Researcher: Let's set out both chains first.
Target, a stress-response A/B barrel domain-containing protein from Rhodocyclales: MAARQDEGAAGDAVRARPGGQGARICGGRVIHHLVLFRLRPGVAREDARLARVLAQMDELPGRIGLIRGWEHGWNLVADAQAWDYGLHAQFGDRAALEAYFDHPAHLPVLAQWEEIAELAFCDFEE
Starting binder, a 63-residue minibinder: MRRGKRKLSKMPLEEVVEILREMYADIGDEEEFERELENARRAFLRYGYSPEFVEEIIRRIKQ

Backbone model:
Amino acid sequence: MAARQDEGAAGDAVRARPGGQGARICGGRVIHHLVLFRLRPGVAREDARLARVLAQMDELPGRIGLIRGWEHGWNLVADAQAWDYGLHAQFGDRAALEAYFDHPAHLPVLAQWEEIAELAFCDFEE
Amino acid sequence: MRRGKRKLSKMPLEEVVEILREMYADIGDEEEFERELENARRAFLRYGYSPEFVEEIIRRIKQ
């Protein structure tokens, strides 16, 4: 689901000074980590393993300080090509993404997911 | 969630143990706890940690 953005704004020209906008001084680039999950045959949405791994996923941002964005949810639109569940995570740079991949809190959650689902990935910078 | 390139974390053993203890702190059911530890053991071994390191982590978590 895409959120509609407010125009925000506000009059703007308000800050016409060149150096006055210190936002994003550290570069502004963000690494987007997208994961799609497709439940394996026989795994129902009420499966206790699924409930457990979803709870563990909700806790990862609190355990892994590298995470800057974390959203996930069930597919909303039925389609033969649609996967069942999606995660969108964000990191400050490629090094942070790579440290996340081998983080001790992440590895067991990944293994739990792989037991009940097929995963597909796409990582990009924006 | 993505399987990363095979790199070993340089995080100290004590920090790894504390992270995992916190992850599993609220599991009261013994069978569930053992399942989670077995899942972690396999995850770390598959990632490339030595069996000795992994067993020490597991042992400390159970204490």
């Amino acid at each position: 689901m895409a959120a509609r953005q407010d125009e925000g704004a506000a009059g703007d020209a308000v800050r016409a000074r060149p150096g006055g906008q210190g936002a994003r001084i550290c570069g502004g680039r963000v690494i987007h980590h997208l994961v799609l999950f497709r439940l394996r045959p026989g795994v129902a949405r009420e499966d206790a393993r699924l409930a457990r791994v979803l709870a563990q996923m909700d806790e990862l941002p609190g355990r892994i300080g590298l995470i800057r964005g974390w959203e996930h949810g069930w597919n909303l639109v039925a389609d033969a090509q649609a996967w069942d569940y999606g995660l969108h995570a964000q990191f400050g740079d490629r090094a942070a993404l790579e440290a996340y991949f081998d983080h001790p809190a992440h590895l067991p959650v990944l293994a739990q997911w792989e037991e009940i689902a097929e995963l597909a990935f796409c990582d990009f910078e924006e | 969630m993505r399987r990363g390139k095979r790199k070993l974390s340089k995080m100290p053993l004590e920090e790894v143990v504390e992270i995992l203890r916190e992850m599993y702190a609220d599991i009261g059911d013994e069978e569930e706890f053992e399942r989670e530890l077995e899942n972690a053991r396999r995850a770390f071994l598959r990632y490339g940690y030595s069996p000795e390191f992994v067993e020490e982590i597991i042992r400390r978590i159970k204490q």
Where on the target does the binder sit?

Modeller: On a patch built mostly from helices. Its middle is greasy, with Phe101, Pro104, Ala105, Leu107, Pro108, Leu110 and Ala111. Charge surrounds it: Arg49, Arg52, Arg63 and Arg94 are positive, while Glu98, Asp102, Glu114 and Glu115 are negative. The structures are computed, and every effect I report rests on an interface score from a structure prediction model, not on a measurement.

Researcher: The first candidate carries Ile19→Tyr on helix 1, Arg46→Glu on helix 2 and Tyr49→His in the loop after it. How does it fare?

Modeller: It is expected to be a much weaker binder, so the start stays the best design so far. Ile19 rests on the target's His103 and Ala105; Tyr19 keeps His103 but trades Ala105 for Pro104. Arg46 forms a salt bridge with the target's Glu114, and Glu46 puts two negative charges face to face. His49 loses Tyr49's marginal contacts. The charge reversal is a likely cost, though the three mutations aren't separated.

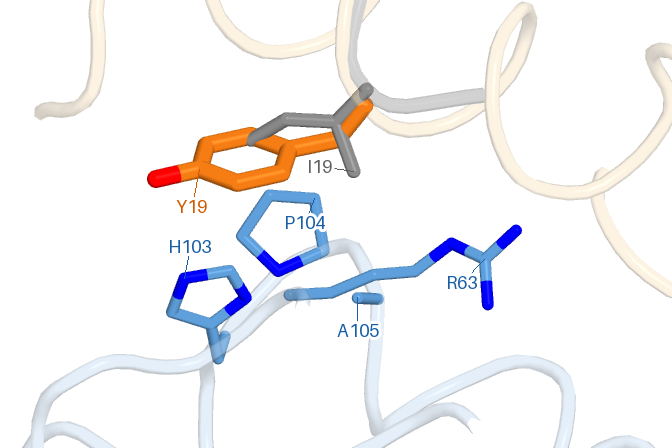
Ile19→Tyr, with the old side chain in gray, the new one in orange and the target's Arg63, His103, Pro104 and Ala105 in blue. Each close-up shows one of several predicted models, with close polar atoms joined by dashes; the description keeps to bonds found in a majority of the models.

Researcher: Now Ile19→Met, with Asp26→Pro in the loop between helices 1 and 2 and Ile58→Val on helix 3.

Modeller: This one is expected to be a stronger binder, and it becomes the best design so far. Met19 touches the target's Arg63, Pro104 and Ala105. Positions 26 and 58 have no steady target contact before or after. The whole pose shifts, too: binder Arg6 now pairs with the target's Asp102, Leu8 rests on that same residue, and Leu20 reaches Pro108, while Glu36 loses hydrogen bonds to Gln56 and Gln112. Met19's long, flexible side chain may help, but the gain belongs to the set.

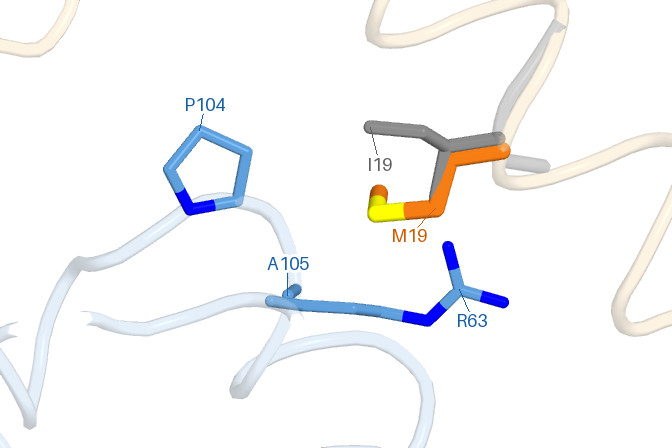
Ile19→Met beside the target's Arg63, Pro104 and Ala105, with the old binder laid onto the new pose.

Researcher: On that design, take Arg6→Ala and Met11→Glu in the first loop, plus Glu32→Phe on helix 2.

Modeller: Affinity is expected to fall sharply, and the candidate is dropped. Ala6 cannot keep the salt bridge to the target's Asp102. Glu11 has only a marginal hold on Pro104, where Met11 sat firmly. Phe32 lies against the target's Arg49 and Arg52, but Glu32's salt bridge with Arg52 is gone. Losing two charge pairs at once plausibly explains much of the drop.

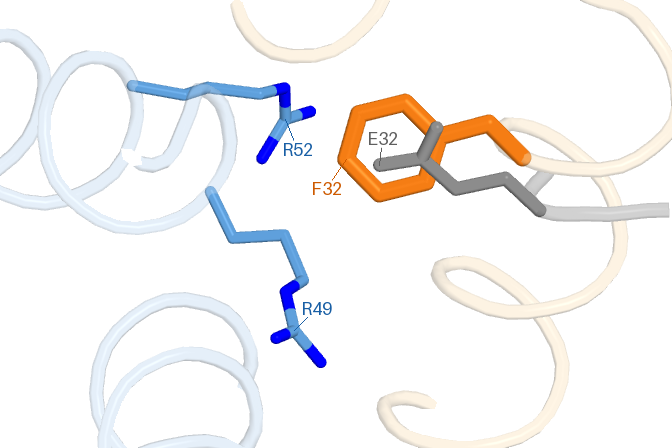
Glu32→Phe beside the target's Arg49 and Arg52.

Researcher: What about Met23→Ile and Tyr24→Asn, both on helix 1, with Glu32→Ser on helix 2?

Modeller: Much weaker binding is expected, so nothing carries forward. Met23 covers the target's Gln56, Arg63, Ala105 and Pro108; Ile23 keeps only Arg63 and Ala105. Asn24 loses slight contacts, and Ser32 has no charge to pair with the target's Arg52. The pose shifts again, and binder Glu36 also lets go of Arg52. The lost negative charge at 32 probably contributes, but no single mutation can be blamed.

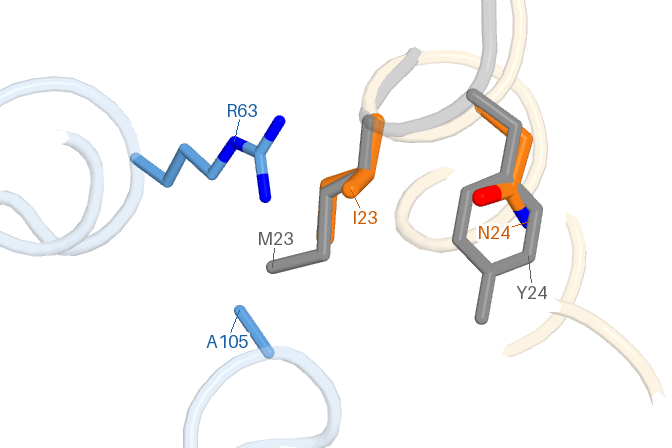
Met23→Ile and Tyr24→Asn near the target's Arg63 and Ala105, with the old binder laid onto the new pose.

Researcher: Next, Phe44→Ile and Tyr47→Phe on helix 2, with Tyr49→Lys in the following loop.

Modeller: The candidate is expected to be a far weaker binder, and the best design so far stands. The model no longer settles on a trustworthy placement, so the new contacts can't be read. Before the change, Phe44 covers the target's Pro104 and Leu107, Tyr47 spans Phe101, Asp102, Leu107 and Leu110, and Tyr49's side chain hydrogen-bonds to the backbone of Asp102. Disturbing three neighboring aromatic residues may be too much for this greasy center.

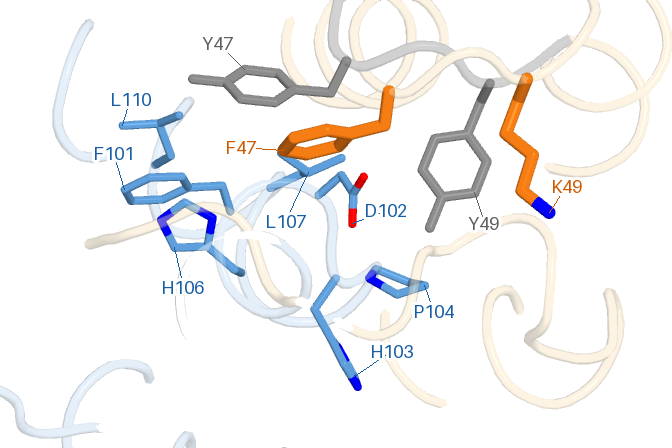
Tyr47→Phe and Tyr49→Lys by the target's Phe101, Asp102, His103, Pro104, His106, Leu107 and Leu110, with the variant laid onto the earlier design's pose.

Researcher: Try Met11→Phe in the first loop with Asn39→Leu on helix 2.

Modeller: That pair is expected to reduce affinity, and it is not kept. Phe11 holds the target's Pro104 and adds His103. Leu39 settles against the target's Glu115, a poor partner for a greasy side chain, which may be part of the cost. Elsewhere, binder Arg6 and Leu8 lose Asp102, and Met23 loses Arg63.

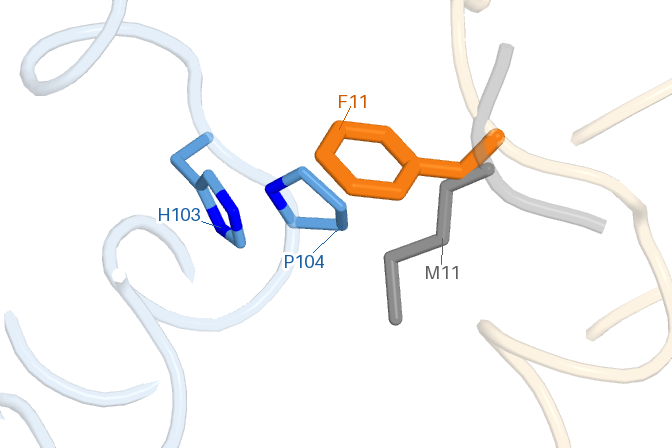
Met11→Phe beside the target's His103 and Pro104.

Researcher: Keep Met11→Phe, but pair it with Ala43→Lys on helix 2.

Modeller: Essentially no change in affinity is expected, so the best design so far remains. Phe11 makes the same contacts as in the previous candidate. Lys43 reaches the target's Leu107, Leu110 and Ala111 and forms a salt bridge with Glu114. However, binder Arg46 gives up its own salt bridge with Glu114, so one positive charge seems to replace another.

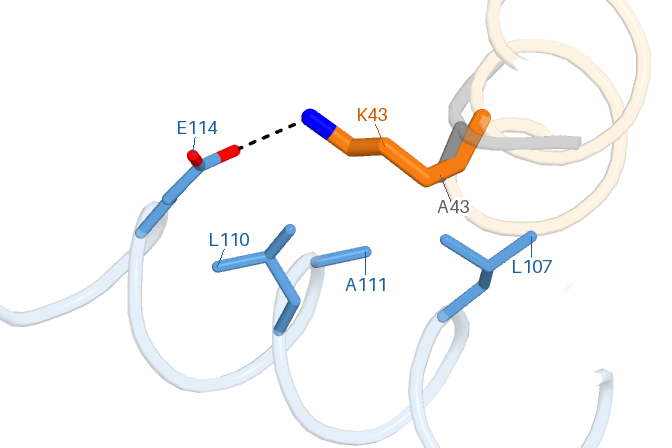
Ala43→Lys near the target's Leu107, Leu110, Ala111 and Glu114.

Researcher: Then Glu36→Gln and Ala43→Val, both on helix 2.

Modeller: Together they are expected to enhance affinity, and this candidate becomes the best design so far. Glu36 has a salt bridge with the target's Arg52 but also sits close to the negative Glu115. Neutral Gln36 gives up the salt bridge and hydrogen-bonds to Glu115. Val43 keeps Leu107 and adds Ala111. Relief of the charge clash and the extra greasy contact both fit, but their shares are unknown.

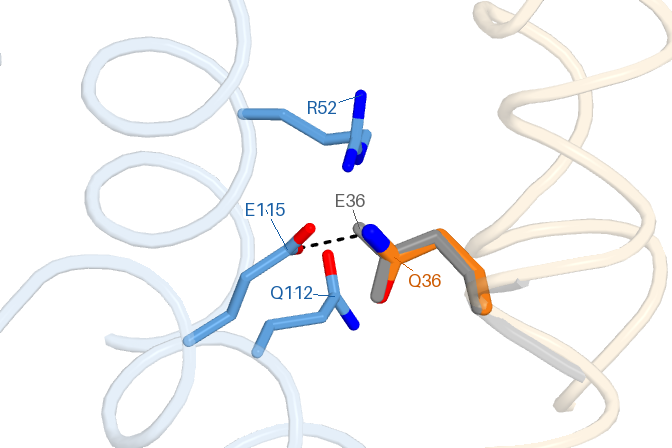
Glu36→Gln beside the target's Arg52, Gln112 and Glu115.

Researcher: From there, Arg2→Glu and Arg6→Lys in the first loop, with Ile27→Leu in the loop before helix 2.

Modeller: It is expected to be a much weaker binder and is set aside. Arg6 pairs with the target's Glu98 and Asp102 and hydrogen-bonds to the backbone of Glu98; Lys6 is left with a faint touch on Asp102. Glu2 loses the target's Arg94, while Leu27 stays on Arg52 as Ile27 did. The lost charge pairs at position 6 are the likeliest cause, since Lys keeps the charge but not the contacts.

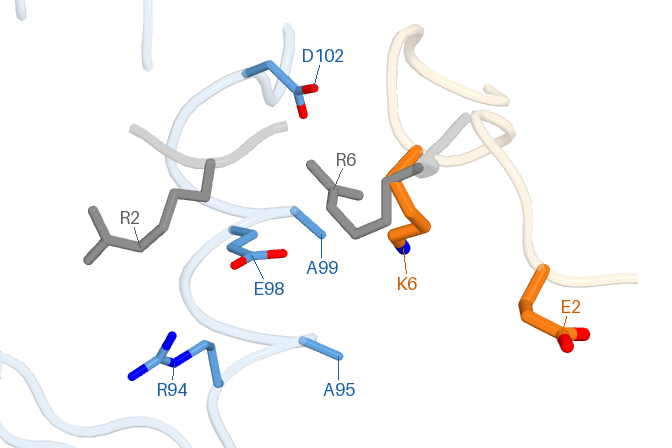
Arg6→Lys and Arg2→Glu near the target's Arg94, Ala95, Glu98, Ala99 and Asp102.

Researcher: What do Gln36→Arg and Val43→Met do on helix 2?

Modeller: They are expected to reduce affinity strongly, so both are discarded. Arg36 loses the hydrogen bond to the target's Glu115 and lies against Arg52, a like charge, though it does bond to Gln112. Met43 keeps Leu107 and Ala111 and adds Leu110. With contacts at 43 maintained, the repulsion at 36 looks the more plausible problem.

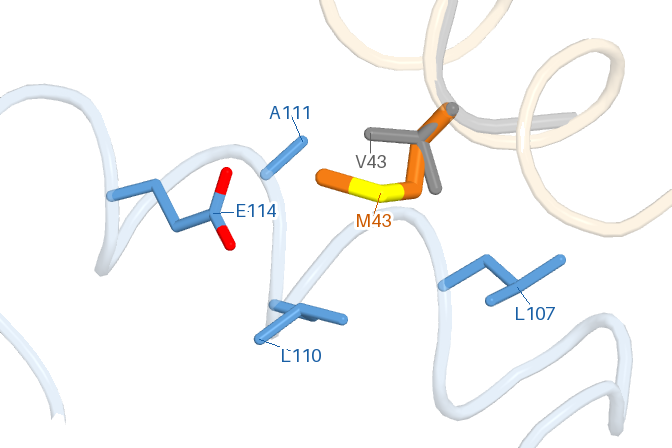
Val43→Met beside the target's Leu107, Leu110, Ala111 and Glu114.

Researcher: And Glu22→Ala on helix 1 with Tyr49→Phe in the loop after helix 2?

Modeller: A weaker binder is expected, and the best design so far holds. Ala22 loses the salt bridge with the target's Arg63. Phe49 rests on Pro104 and Leu107 but, lacking the hydroxyl, cannot keep Tyr49's hydrogen bond to the backbone of Asp102. Either polar loss could matter.

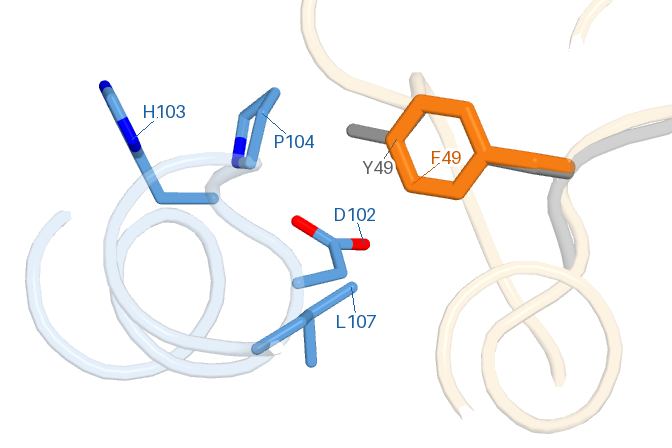
Tyr49→Phe near the target's Asp102, His103, Pro104 and Leu107.

Researcher: Consider Lys5→Arg in the first loop, Met19→Ile on helix 1 and Arg35→Glu on helix 2.

Modeller: Affinity is expected to drop, so none of these is adopted. Position 5 has no steady target contact either way. Ile19 keeps the target's Arg63 and Ala105 but loses Pro104. Arg35 pairs with the target's Glu115, whereas Glu35 meets it with the same charge, a probable penalty.

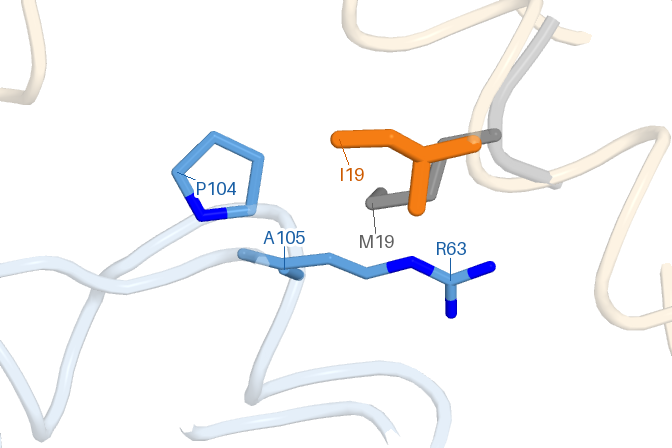
Met19→Ile beside the target's Arg63, Pro104 and Ala105.

Researcher: Now Arg2→Leu in the first loop, Glu22→Gln on helix 1 and Ile27→Asp in the loop before helix 2.

Modeller: Expect a far weaker binder; the design before it is retained. Leu2 contacts nothing on the target. Gln22 replaces the salt bridge to Arg63 with a hydrogen bond, and Asp27 leaves Arg52, where Ile27 rests. Binder Leu8, Met23 and Gln36 lose contacts as well. Such scattered losses don't single out a cause.

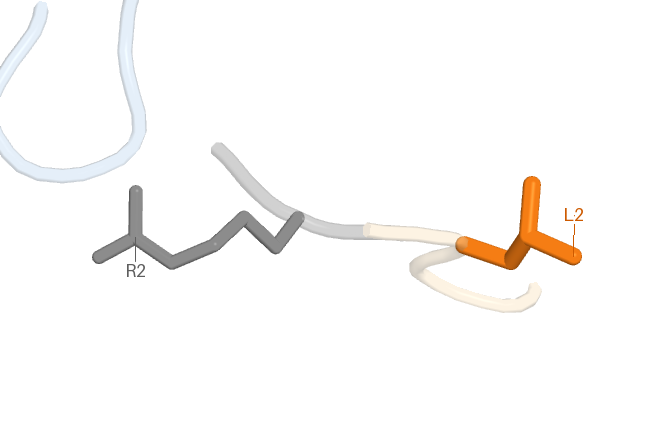
Arg2→Leu with the old binder laid onto the new pose; no target residue is close enough to be drawn.

Researcher: Does position 2 behave the same with Arg2→Asp, Arg3→Tyr beside it, and Val16→Ile on helix 1?

Modeller: Here affinity is expected to stay about level, which doesn't displace the best design so far. Asp2 loses the target's Arg94, Tyr3 is as free of contact as Arg3, and Ile16 stays on Pro104 like Val16. Arg2 sits near a like charge, so losing that contact may cost little.

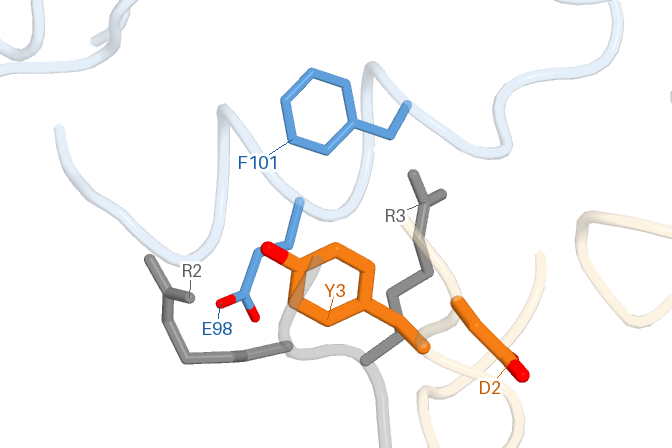
Arg2→Asp and Arg3→Tyr near the target's Glu98 and Phe101, with the old binder laid onto the new pose.

Researcher: Next come Leu8→Ile in the first loop, and Glu32→Leu and Phe44→Ile on helix 2.

Modeller: The trio is expected to make a much weaker binder and goes no further. Ile8 only grazes the target's Asp102. Leu32 moves to Arg49 and gives up the salt bridge with Arg52. Ile44 keeps Leu107 but loses Pro104 and Pro108, perhaps because it is smaller than Phe. Binder Arg6 also drops Glu98's backbone.

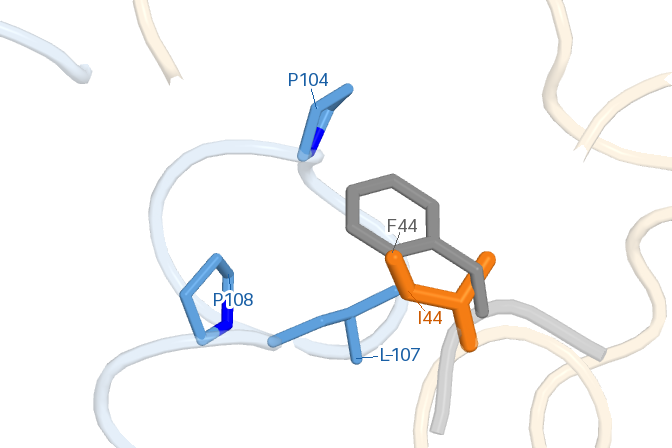
Phe44→Ile beside the target's Pro104, Leu107 and Pro108.

Researcher: And Met11→Lys in the first loop, with Ala40→Leu and Val43→Ala on helix 2?

Modeller: It is expected to be a weaker binder, so the best design so far is unchanged. Lys11 leaves the target's Pro104, and Ala43 has only a light touch on Leu107 and Ala111. Leu40 gains Pro108, yet binder Arg6 and Ser9 lose contacts. Trading greasy Met11 for a charge beside proline is a plausible part of the loss.

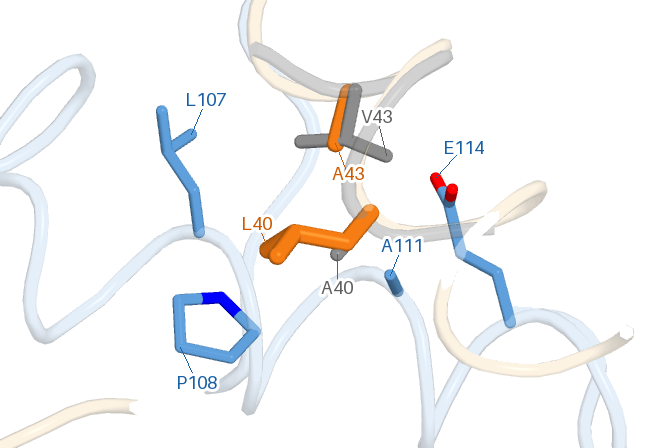
Val43→Ala and Ala40→Leu near the target's Leu107, Pro108, Ala111 and Glu114.

Researcher: Which design finishes on top, then?

Modeller: The one with Ile19→Met, Asp26→Pro, Glu36→Gln, Ala43→Val and Ile58→Val. It is predicted to bind better than the start, with a confident modelled interface; whether it binds in reality is unknown.
Best design overall: MRRGKRKLSKMPLEEVVEMLREMYAPIGDEEEFERQLENARRVFLRYGYSPEFVEEIVRRIKQ

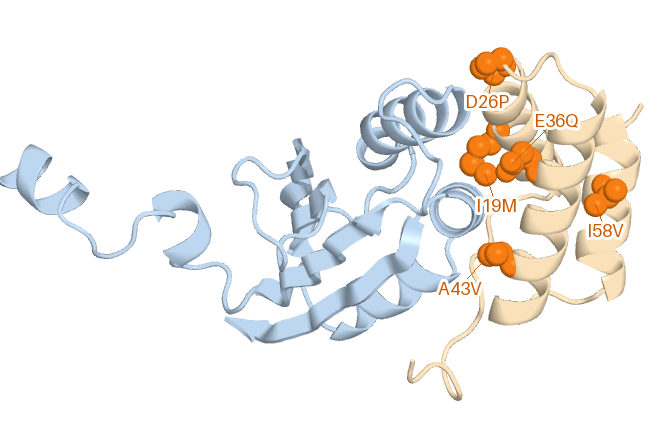
The whole final complex, with the target in pale blue, the binder in pale orange and the side chains that differ from the start as orange spheres.

Researcher: What does this target want from a binder?

Modeller: The predictions favor a greasy center with matched charges around it. For the center, they favor Met at 19 and 23, Val at 43, and the aromatic residues Phe44, Tyr47 and Tyr49 against the target's Pro104 to Ala111 stretch. Tyr49 also offers a polar group for Asp102's backbone. Position 11 tolerates Met or perhaps Phe; both candidates with a charge there did worse.

Around the rim, they favor Glu22 facing the target's Arg63, Glu32 facing Arg52, Arg6 facing Glu98 and Asp102, Arg35 facing Glu115, and Arg46 facing Glu114. Every candidate that replaced Glu32 was predicted to be much weaker, always alongside other mutations. Position 36 seems to suit neutral Gln, which lies between target charges of both signs. Arg2 looks dispensable, since one candidate without it held level.

What to avoid is like charge against like, greasy side chains in place of salt bridges, and smaller replacements for the central aromatics. Since the mutations were always combined, these are leanings to test one at a time, not settled rules.